The target is a phage tail assembly chaperone from Stutzerimonas.

Target sequence: MTTKKAAIDKPFNLADFFTVPVAQAGKPLPLKKPDGTETEYHLMVLGVDAPAARQALLAVQRLFRDERNDKMTDDEKQAIAERASLQYRTALVAGWNLPIEFNKEAVGDLLTNNPGLSLEIEQFSGDRTRFFASTLAA

Starting minibinder sequence: ARRRRLSARSRRRRRMSRRQFPDLYRWYKEKLLADSGLDEDSPEVQKSLDDFLDLLVFMFGSPEDKEVFKSLIR

The predicted pose of the binder on its target:
């Protein structure tokens, strides 16, 4: 049963409760210079409910599980976790408005060299209140 | 320029998202059991679940959160 009327019909819209399409489309996360100066640049960041984010999480879990073992030092386990985290956060970035061609290697370099942004990407992706509130405000 | 406080210094029990982390753990556990065909109690499954919990805590939480989260998802 498909009742697809024009969305401007005002009353109830079931799609207002969907999380997956919005999470997969992503939301812009503004980039700031290290001194806090606003810029016109942003990364497009997937939400945690996005199919692509879930696939990335499975991929890094496989890496994390397959590479760790009981004989490793804590430092070795930490290095695996950091690499898994970088891989996941890189996968969350689905695009940008930078004046260079979008590419995942450049995303990885950016996140490696800007740990604050790397963390913010993960926090923005997983903060459902902020992520979806932006959809309602826009 | 506003500086965000990301330090663990603020002892506000920053719970992992009350919904996000249990939902992710449950989703992974169900997928792991379905894909592997193994019993939940098997050593292989338990190791994978513990590794996934470690990964979630590393990526989304802090070290103290592991024990609290274990009590929430049991």
């Amino acid at each position: 049963m498909t009742t697809k009327k024009a969305a401007i019909d005002k009353p109830f819209n079931l799609a207002d409760f969907f999380t997956v399409p919005v999470a997969q489309a992503g939301k812009p996360l503004p980039l700031k210079k290290p001194d806090g100066t606003e810029t016109e640049y942003h990364l497009m960041v997937l939400g945690v409910d996005a199919p692509a984010a879930r696939q990335a999480l499975l991929a890094v879990q496989r890496l994390f599980r397959d590479e760790r073992n009981d004989k490793m030092t804590d430092d070795e386990k930490q290095a695996i976790a950091e690499r898994a985290s970088l891989q996941y956060r890189t996968a969350l970035v689905a695009g940008w408005n930078l004046p260079i061609e979008f590419n995942k290697e450049a995303v990885g370099d950016l996140l490696t060299n800007n740990p604050g942004l790397s963390l913010e990407i993960e926090q923005f992706s997983g903060d459902r209140t902020r992520f979806f509130a932006s959809t309602l405000a826009a | 320029a506003r500086r965000r406080r990301l330090s663990a210094r603020s002892r506000r029990r920053r719970r992992m998202s009350r919904r996000q982390f249990p939902d992710l753990y449950r989703w992974y556990k169900e997928k792991l059991l379905a894909d592997s065909g193994l019993d939940e109690d098997s050593p292989e499954v338990q190791k994978s679940l513990d590794d996934f919990l470690d990964l979630l805590v590393f990526m989304f939480g802090s070290p103290e959160d592991k024990e609290v989260f274990k009590s929430l998802i049991r």

Every structure and outcome here is a computer prediction, with nothing measured in a lab.

Does A1S help or harm the binder's predicted binding? Neither, really. The binder's first residue sits in a loop and makes no lasting contact with the target as either alanine or serine, so the added hydroxyl presumably has nothing to act on. The starting design remains the baseline, the best design so far and the one on which each new variant is built.

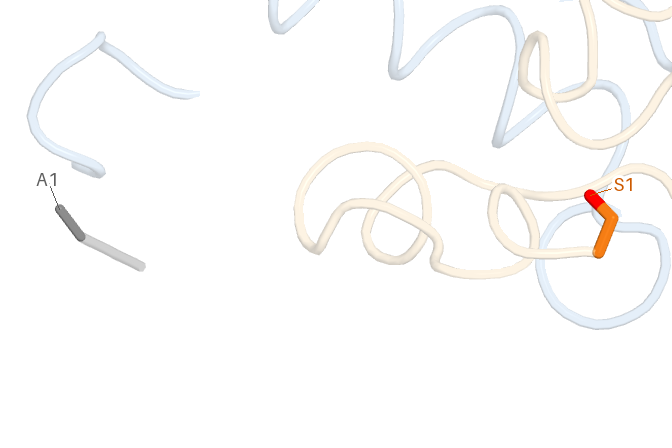
A1S, with the old binder laid onto the new pose, the old side chain gray and the new one orange; target residues, blue in other close-ups, are too distant to draw. In every panel, a dashed line is a polar contact in that particular model; some don't hold up in repeat predictions, and the text doesn't count them.

Would the L55P variant hurt the binder's modelled grip on the target? Yes, it is predicted to weaken binding greatly. Binder L55, in helix 3, nestles against target V60, Q61 and F64, and with proline there the binder cannot be placed reliably. Proline lacks the backbone NH that a helix needs for hydrogen bonding, so the replacement probably both removes a hydrophobic anchor and distorts the helix carrying it. The baseline keeps leucine.

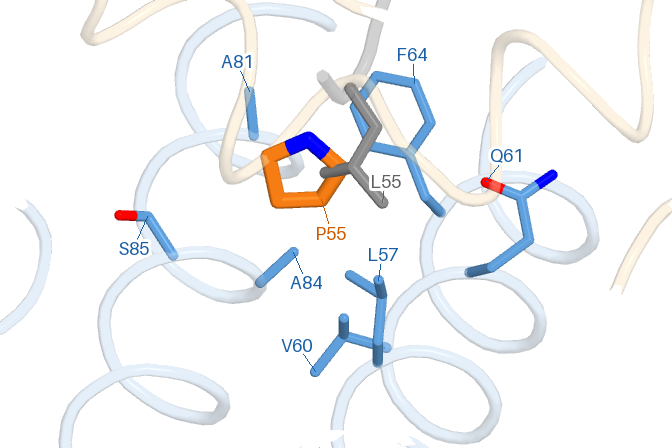
L55P laid onto the earlier pose, among target L57, V60, Q61 and F64.

Does the F58L variant retain less predicted affinity than the baseline? No, it holds more. In the binder's helix 3, F58 lies against target A81, E82 and S85. Leucine keeps A81 but trades the other two for target F64 and K77. Nearby, binder M59 moves from target S85 to A84, binder F60 picks up target L57, and binder L24 lets go of target V48. The smaller, still hydrophobic side chain may let the helix seat more comfortably. F58L enters the baseline.

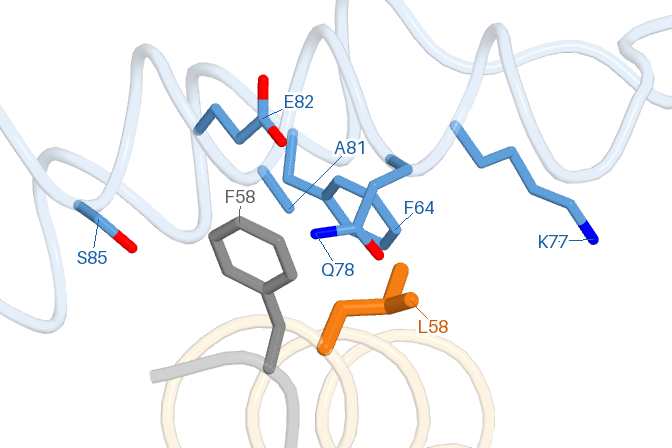
F58L with target F64, K77, A81, E82 and S85.

Where does the variant with R12Y, Q20W and M59Y belong: stronger binder, weaker binder, or no change? Much weaker, by prediction. In the baseline's helix 2, R12 only grazes target Q123, while Q20 rests on target G126 and hydrogen bonds to its backbone. Binder M59, in helix 3, fits among target V60, A84 and Y88. The variant has no dependable pose. Rigid rings may crowd places that flexible side chains fit, but no single replacement can be blamed, and none is kept.

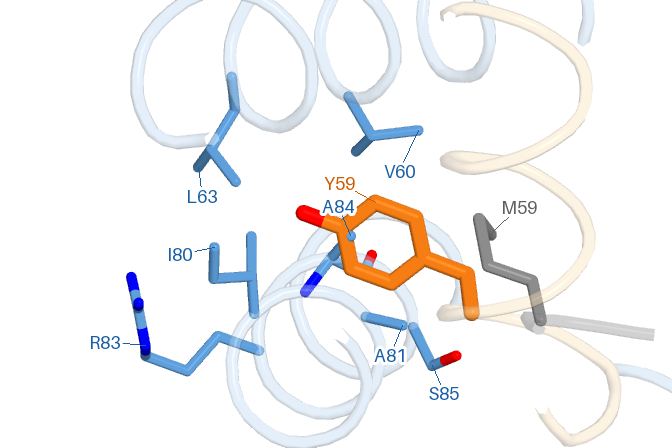
M59Y laid onto the earlier pose, near target V60, L63, I80 and A84.

Is D54E expected to help or harm binding? It helps. Binder D54, in helix 3, touches target F64 and forms a salt bridge with target R68. Glutamate preserves both contacts and also reaches target K77, lying against it and pairing with its charge. The extra methylene probably lets one carboxylate serve both basic residues. Binder Q20 loses its hydrogen bond to target G126, yet the design comes out ahead, and D54E is carried forward.

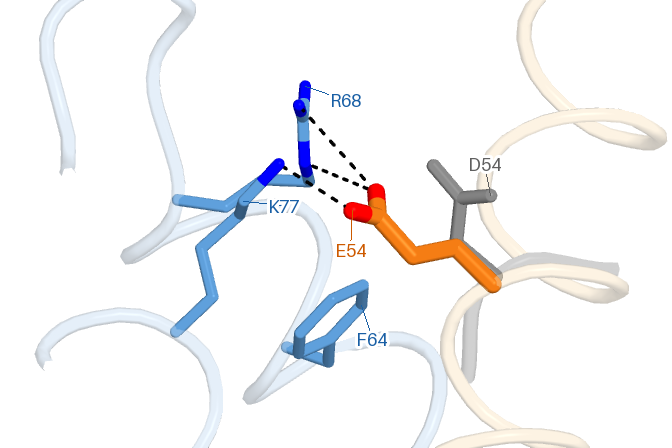
D54E with target F64, R68 and K77.

Would L24M loosen the binder's grip? No, predicted binding holds steady. Binder L24, in helix 2, contacts target V48, R54 and L57, whereas methionine keeps only L57. That suggests the other contacts contribute little, or that methionine makes up for them where it still touches. With nothing gained, the baseline keeps leucine.

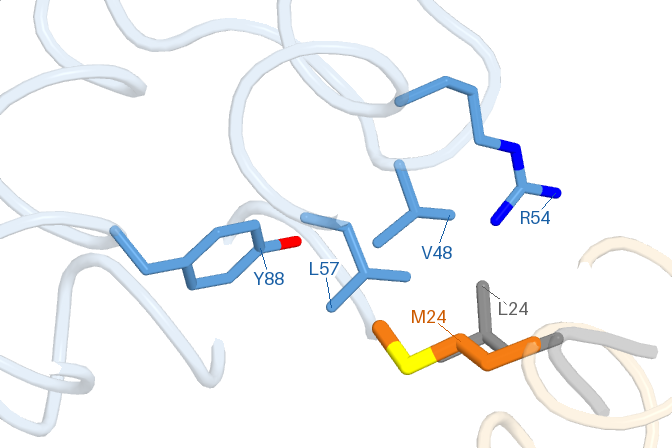
L24M with target V48, R54, L57 and Y88.

Does the variant combining R13S, Q20R and D51V retain less computed affinity than the baseline? Yes, far less. In the binder's helix 2, R13 just brushes target Q123, and Q20 skims target V48, G126 and R128. Binder D51, in helix 3, forms a salt bridge with target R68. No trustworthy pose emerges for the variant. Valine cannot make that bridge, and an arginine near target R128 could be repelled, but these possibilities cannot be separated here. The baseline stands.

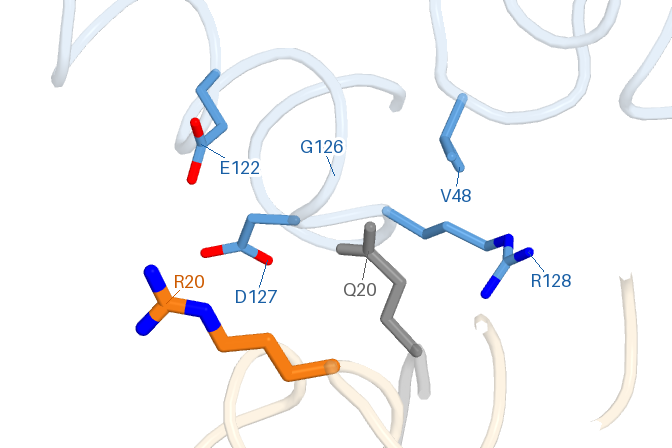
Q20R laid onto the earlier pose, near target V48, G126, D127 and R128.

Do M16Q, Y28S and L58Y together make a stronger binder, a weaker one, or no change? The prediction is a far weaker one. In the baseline's helix 2, M16 is in marginal contact with target D127, and Y28 leans on target L58 and Q61. The binder's own L58 sits among target F64, K77, Q78 and A81. The variant cannot be positioned with confidence. Serine removes an aromatic surface, while tyrosine adds bulk and a hydroxyl where leucine has already outdone phenylalanine. Either could contribute, and all three replacements are dropped.

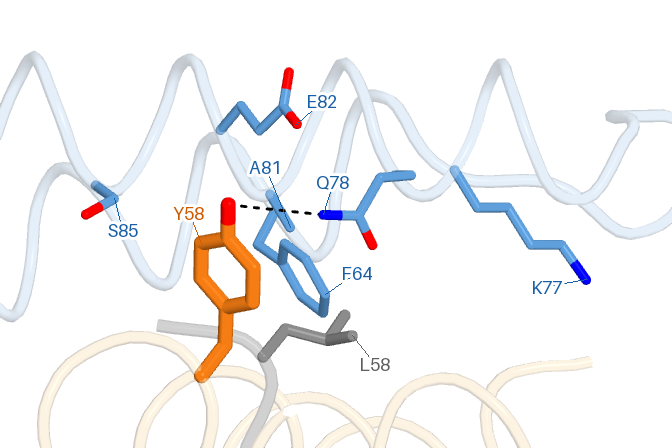
L58Y with target F64, K77, Q78 and A81.

Does M16R help or harm binding in the model? It does neither. Binder M16 only grazes target D127, and although arginine could in principle pair with that aspartate, it makes no persistent contact with the target. An opposite charge nearby does not guarantee a salt bridge, especially for a long side chain free to turn toward water. Methionine stays.

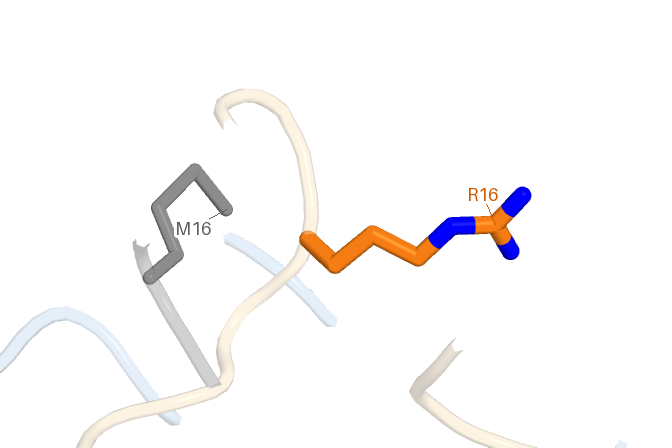
M16R, with the old binder laid onto the new pose and no target residue near enough to draw.

Would the L58T variant hurt the binder's predicted hold on the target? Yes, severely. Binder L58 fills a space bounded by target F64, K77, Q78 and A81, and with threonine the complex has no reliable arrangement. Threonine is shorter, more polar and branched next to the backbone, which helices tend to disfavor. Together with phenylalanine's poorer showing, this suggests a site suited to a medium-sized hydrophobic side chain. The baseline keeps leucine.

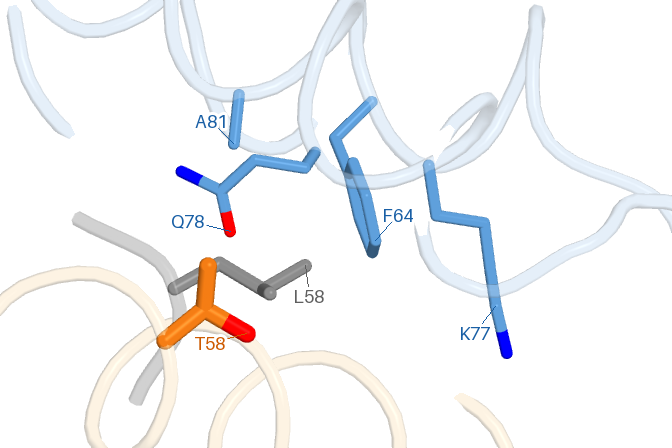
L58T laid onto the earlier pose, among target F64, K77, Q78 and A81.

Does the M16D variant have less modelled affinity than the baseline? No, it retains about the same. Binder M16's faint contact with target D127 disappears, and aspartate finds no stable partner. Since a positive and a negative side chain give the same result, this position probably adds little to the interface. The baseline is unchanged.

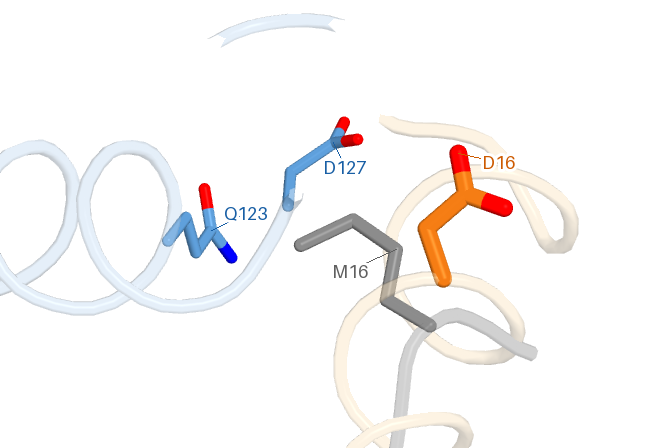
M16D with target Q123 and D127.

Which bin takes the variant with F21M, S48D and D51I: stronger, weaker, or no change? It is predicted to be a stronger binder. Binder position 21, in helix 2, has no regular contact with the target before or after. In helix 3, binder S48 hardly reaches target Q61, whereas aspartate hydrogen bonds to it and forms a salt bridge with target R65. Binder I51 gives up the old aspartate's bridge to target R68 and instead lies against target F64, R65 and R68.

Arginine offers a nonpolar stem as well as a charged tip, and the two helix 3 replacements plausibly exploit both, although neither is tested alone. All three replacements join the baseline.

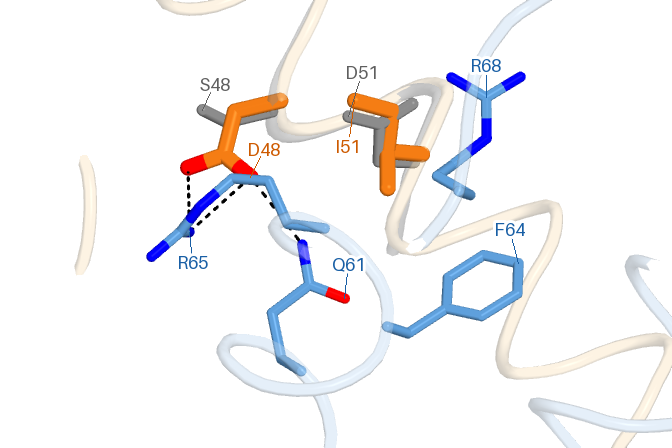
D51I and S48D with target Q61, F64, R65 and R68.

Taken together, do S7T, M16R and L24E help or harm predicted binding? Neither, to speak of. Binder position 7, in a loop, does not engage the target with either side chain. Binder M16 rests on target D127 in this baseline, and arginine loses that contact. Binder E24 keeps leucine's contact with target L57 and adds a salt bridge to target R54. The bridge may only repay the cost of drawing charges out of water, or the changes may offset one another. None is carried forward.

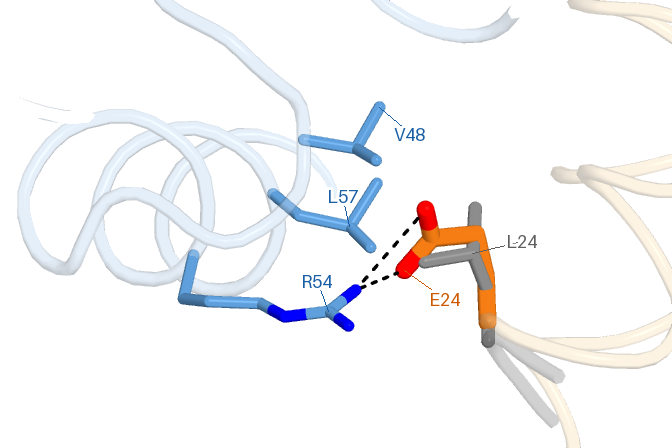
L24E with target V48, R54 and L57.

Would a variant carrying D23N, K47V and L55I hurt the binder's grip? Yes, the computed binding is much weaker. Binder D23, in helix 2, loses its salt bridge to target R128. Binder K47, in helix 3, loses its bridge to target D70, though it also sheds a charge close to the similarly charged target R68. Binder I55 keeps target F64 but exchanges V60 and Q61 for K77, I80 and A81.

The whole pose shifts: binder Y28 and K31 leave target L58, and binder D48 loses its hydrogen bond to target Q61 while gaining a bridge to R68. The missing charges or isoleucine's different branching could be responsible, and the new contacts apparently do not compensate. The baseline stays as it is.

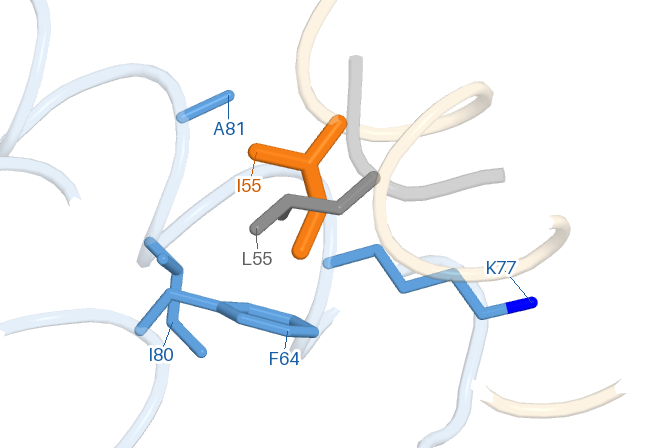
L55I, with the old binder laid onto the new pose, beside target F64, K77, I80 and A81.

With I51T, L55W and M59N, does the binder retain less predicted affinity than the baseline? Yes, a great deal less. These binder positions form a hydrophobic stripe along helix 3, with I51 against target F64, R65 and R68, L55 against target V60, Q61 and F64, and M59 against target V60, A84 and Y88. The variant yields no convincing pose. Making both ends polar while enlarging the middle probably spoils the stripe's fit, though each replacement's share is unknown. All are discarded.

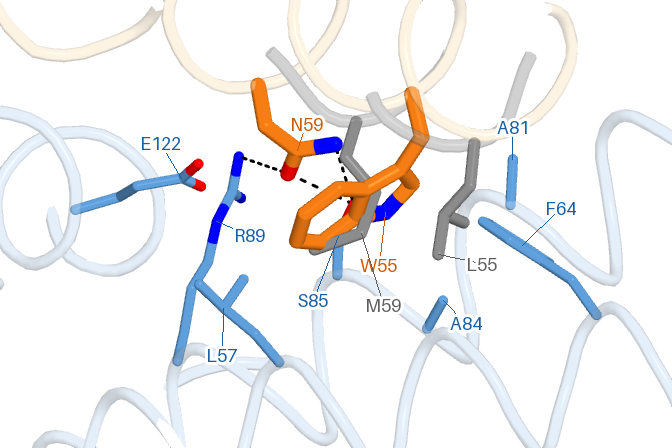
L55W and M59N with target L57, F64, A81, A84 and S85.

Should D23S be sorted as a stronger binder, a weaker binder, or no change? No change is predicted. Binder D23 forms a salt bridge with target R128, which serine scarcely reaches, so that bridge appears dispensable. Its loss alone is therefore unlikely to explain the earlier drop with D23N, K47V and L55I. The baseline keeps aspartate.

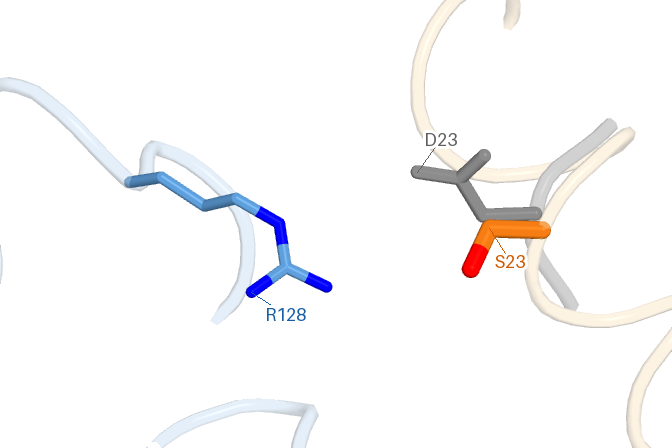
D23S with target R128.

Does F52A help or harm the computed binding? It harms it. Binder F52, in helix 3, covers target L57 and Q61, while alanine manages only a glancing contact with Q61. Binder D48 also loses its hydrogen bond to that glutamine, although binder L55 gains target A81. The ring probably supplies hydrophobic packing and helps hold the neighboring polar contact in place. Phenylalanine stays.

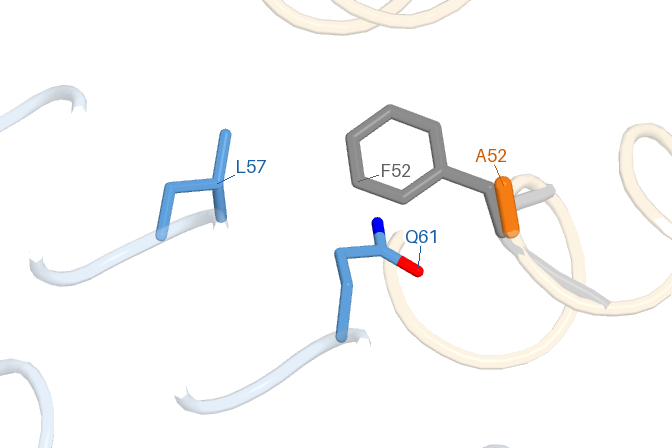
F52A with target L57 and Q61.

Would D23E, Y28R and F60L together hurt the binder's grip on the target? Yes, they are expected to weaken it. Binder E23 keeps the bridge to target R128 but comes near the negative charge of target D49. Binder R28 preserves tyrosine's contacts with target L58 and Q61 and adds a hydrogen bond to Q61, yet approaches the positive charge of target R65. Binder L60, in helix 3, still touches target E122 but loses the ring's contact with target Y88.

Elsewhere, binder M59 slips from target V60 and picks up S85, binder L55 gains target A81, and binder L58 gains a backbone hydrogen bond to target Q78. Repulsion and lost packing may outweigh these additions, but no replacement is isolated, and the variant is set aside.

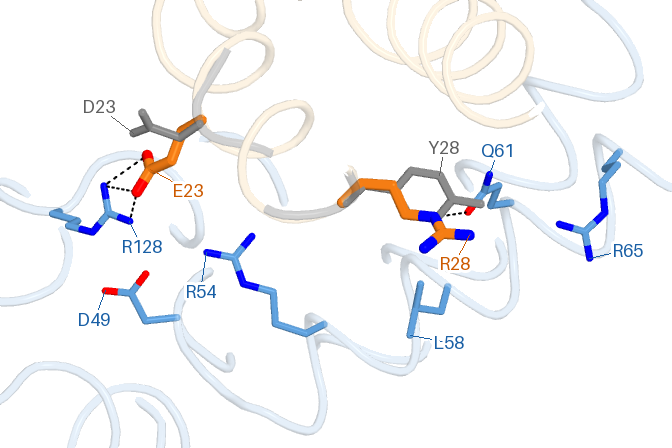
Y28R and D23E with target D49, L58, Q61, R65 and R128.

The best design overall carries F21M, S48D, D51I, D54E and F58L. It has a confidently modelled interface and is predicted to bind far better than the starting design.

Final sequence: ARRRRLSARSRRRRRMSRRQMPDLYRWYKEKLLADSGLDEDSPEVQKDLDIFLELLVLMFGSPEDKEVFKSLIR

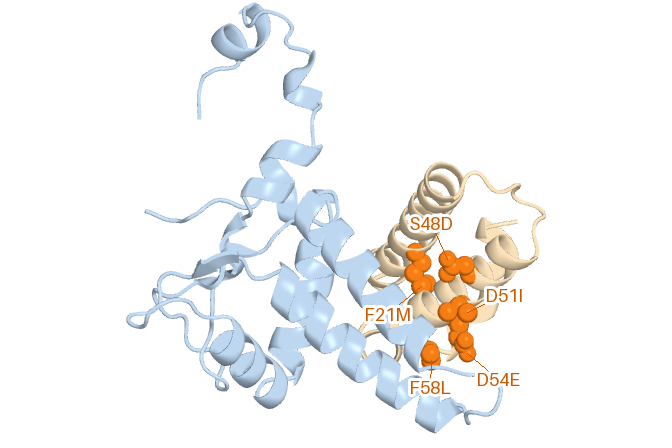
The final complex, with the target pale blue, the binder pale orange and side chains that differ from the start as orange spheres.

What, then, does this target want from a binder? The predictions favor a hydrophobic face on helix 3, centered on L55 against target V60, Q61 and F64. Around it they favor a large nonpolar side chain such as F52 over target L57, and leucine at binder position 58, where phenylalanine does less well and threonine far worse. Binder I51, M59 and F60 extend that face, though the evidence for them comes from combined replacements. On helix 2, binder W27, Y28 and K31 cover target L58, but none is tested alone.

Beside the hydrophobic face, the predictions favor acidic side chains that reach the target's basic residues: binder E54 between target R68 and K77, and probably binder D48 beside target Q61 and R65. Binder positions 1, 16, 23 and 24 tolerate the single replacements tried, and an extra salt bridge does not always pay. The predictions argue against proline at position 55 and short side chains at 52 or 58. Less certainly, they also argue against bulky or polar replacements at 55 and 59, and against placing a binder charge next to a like charge on the target.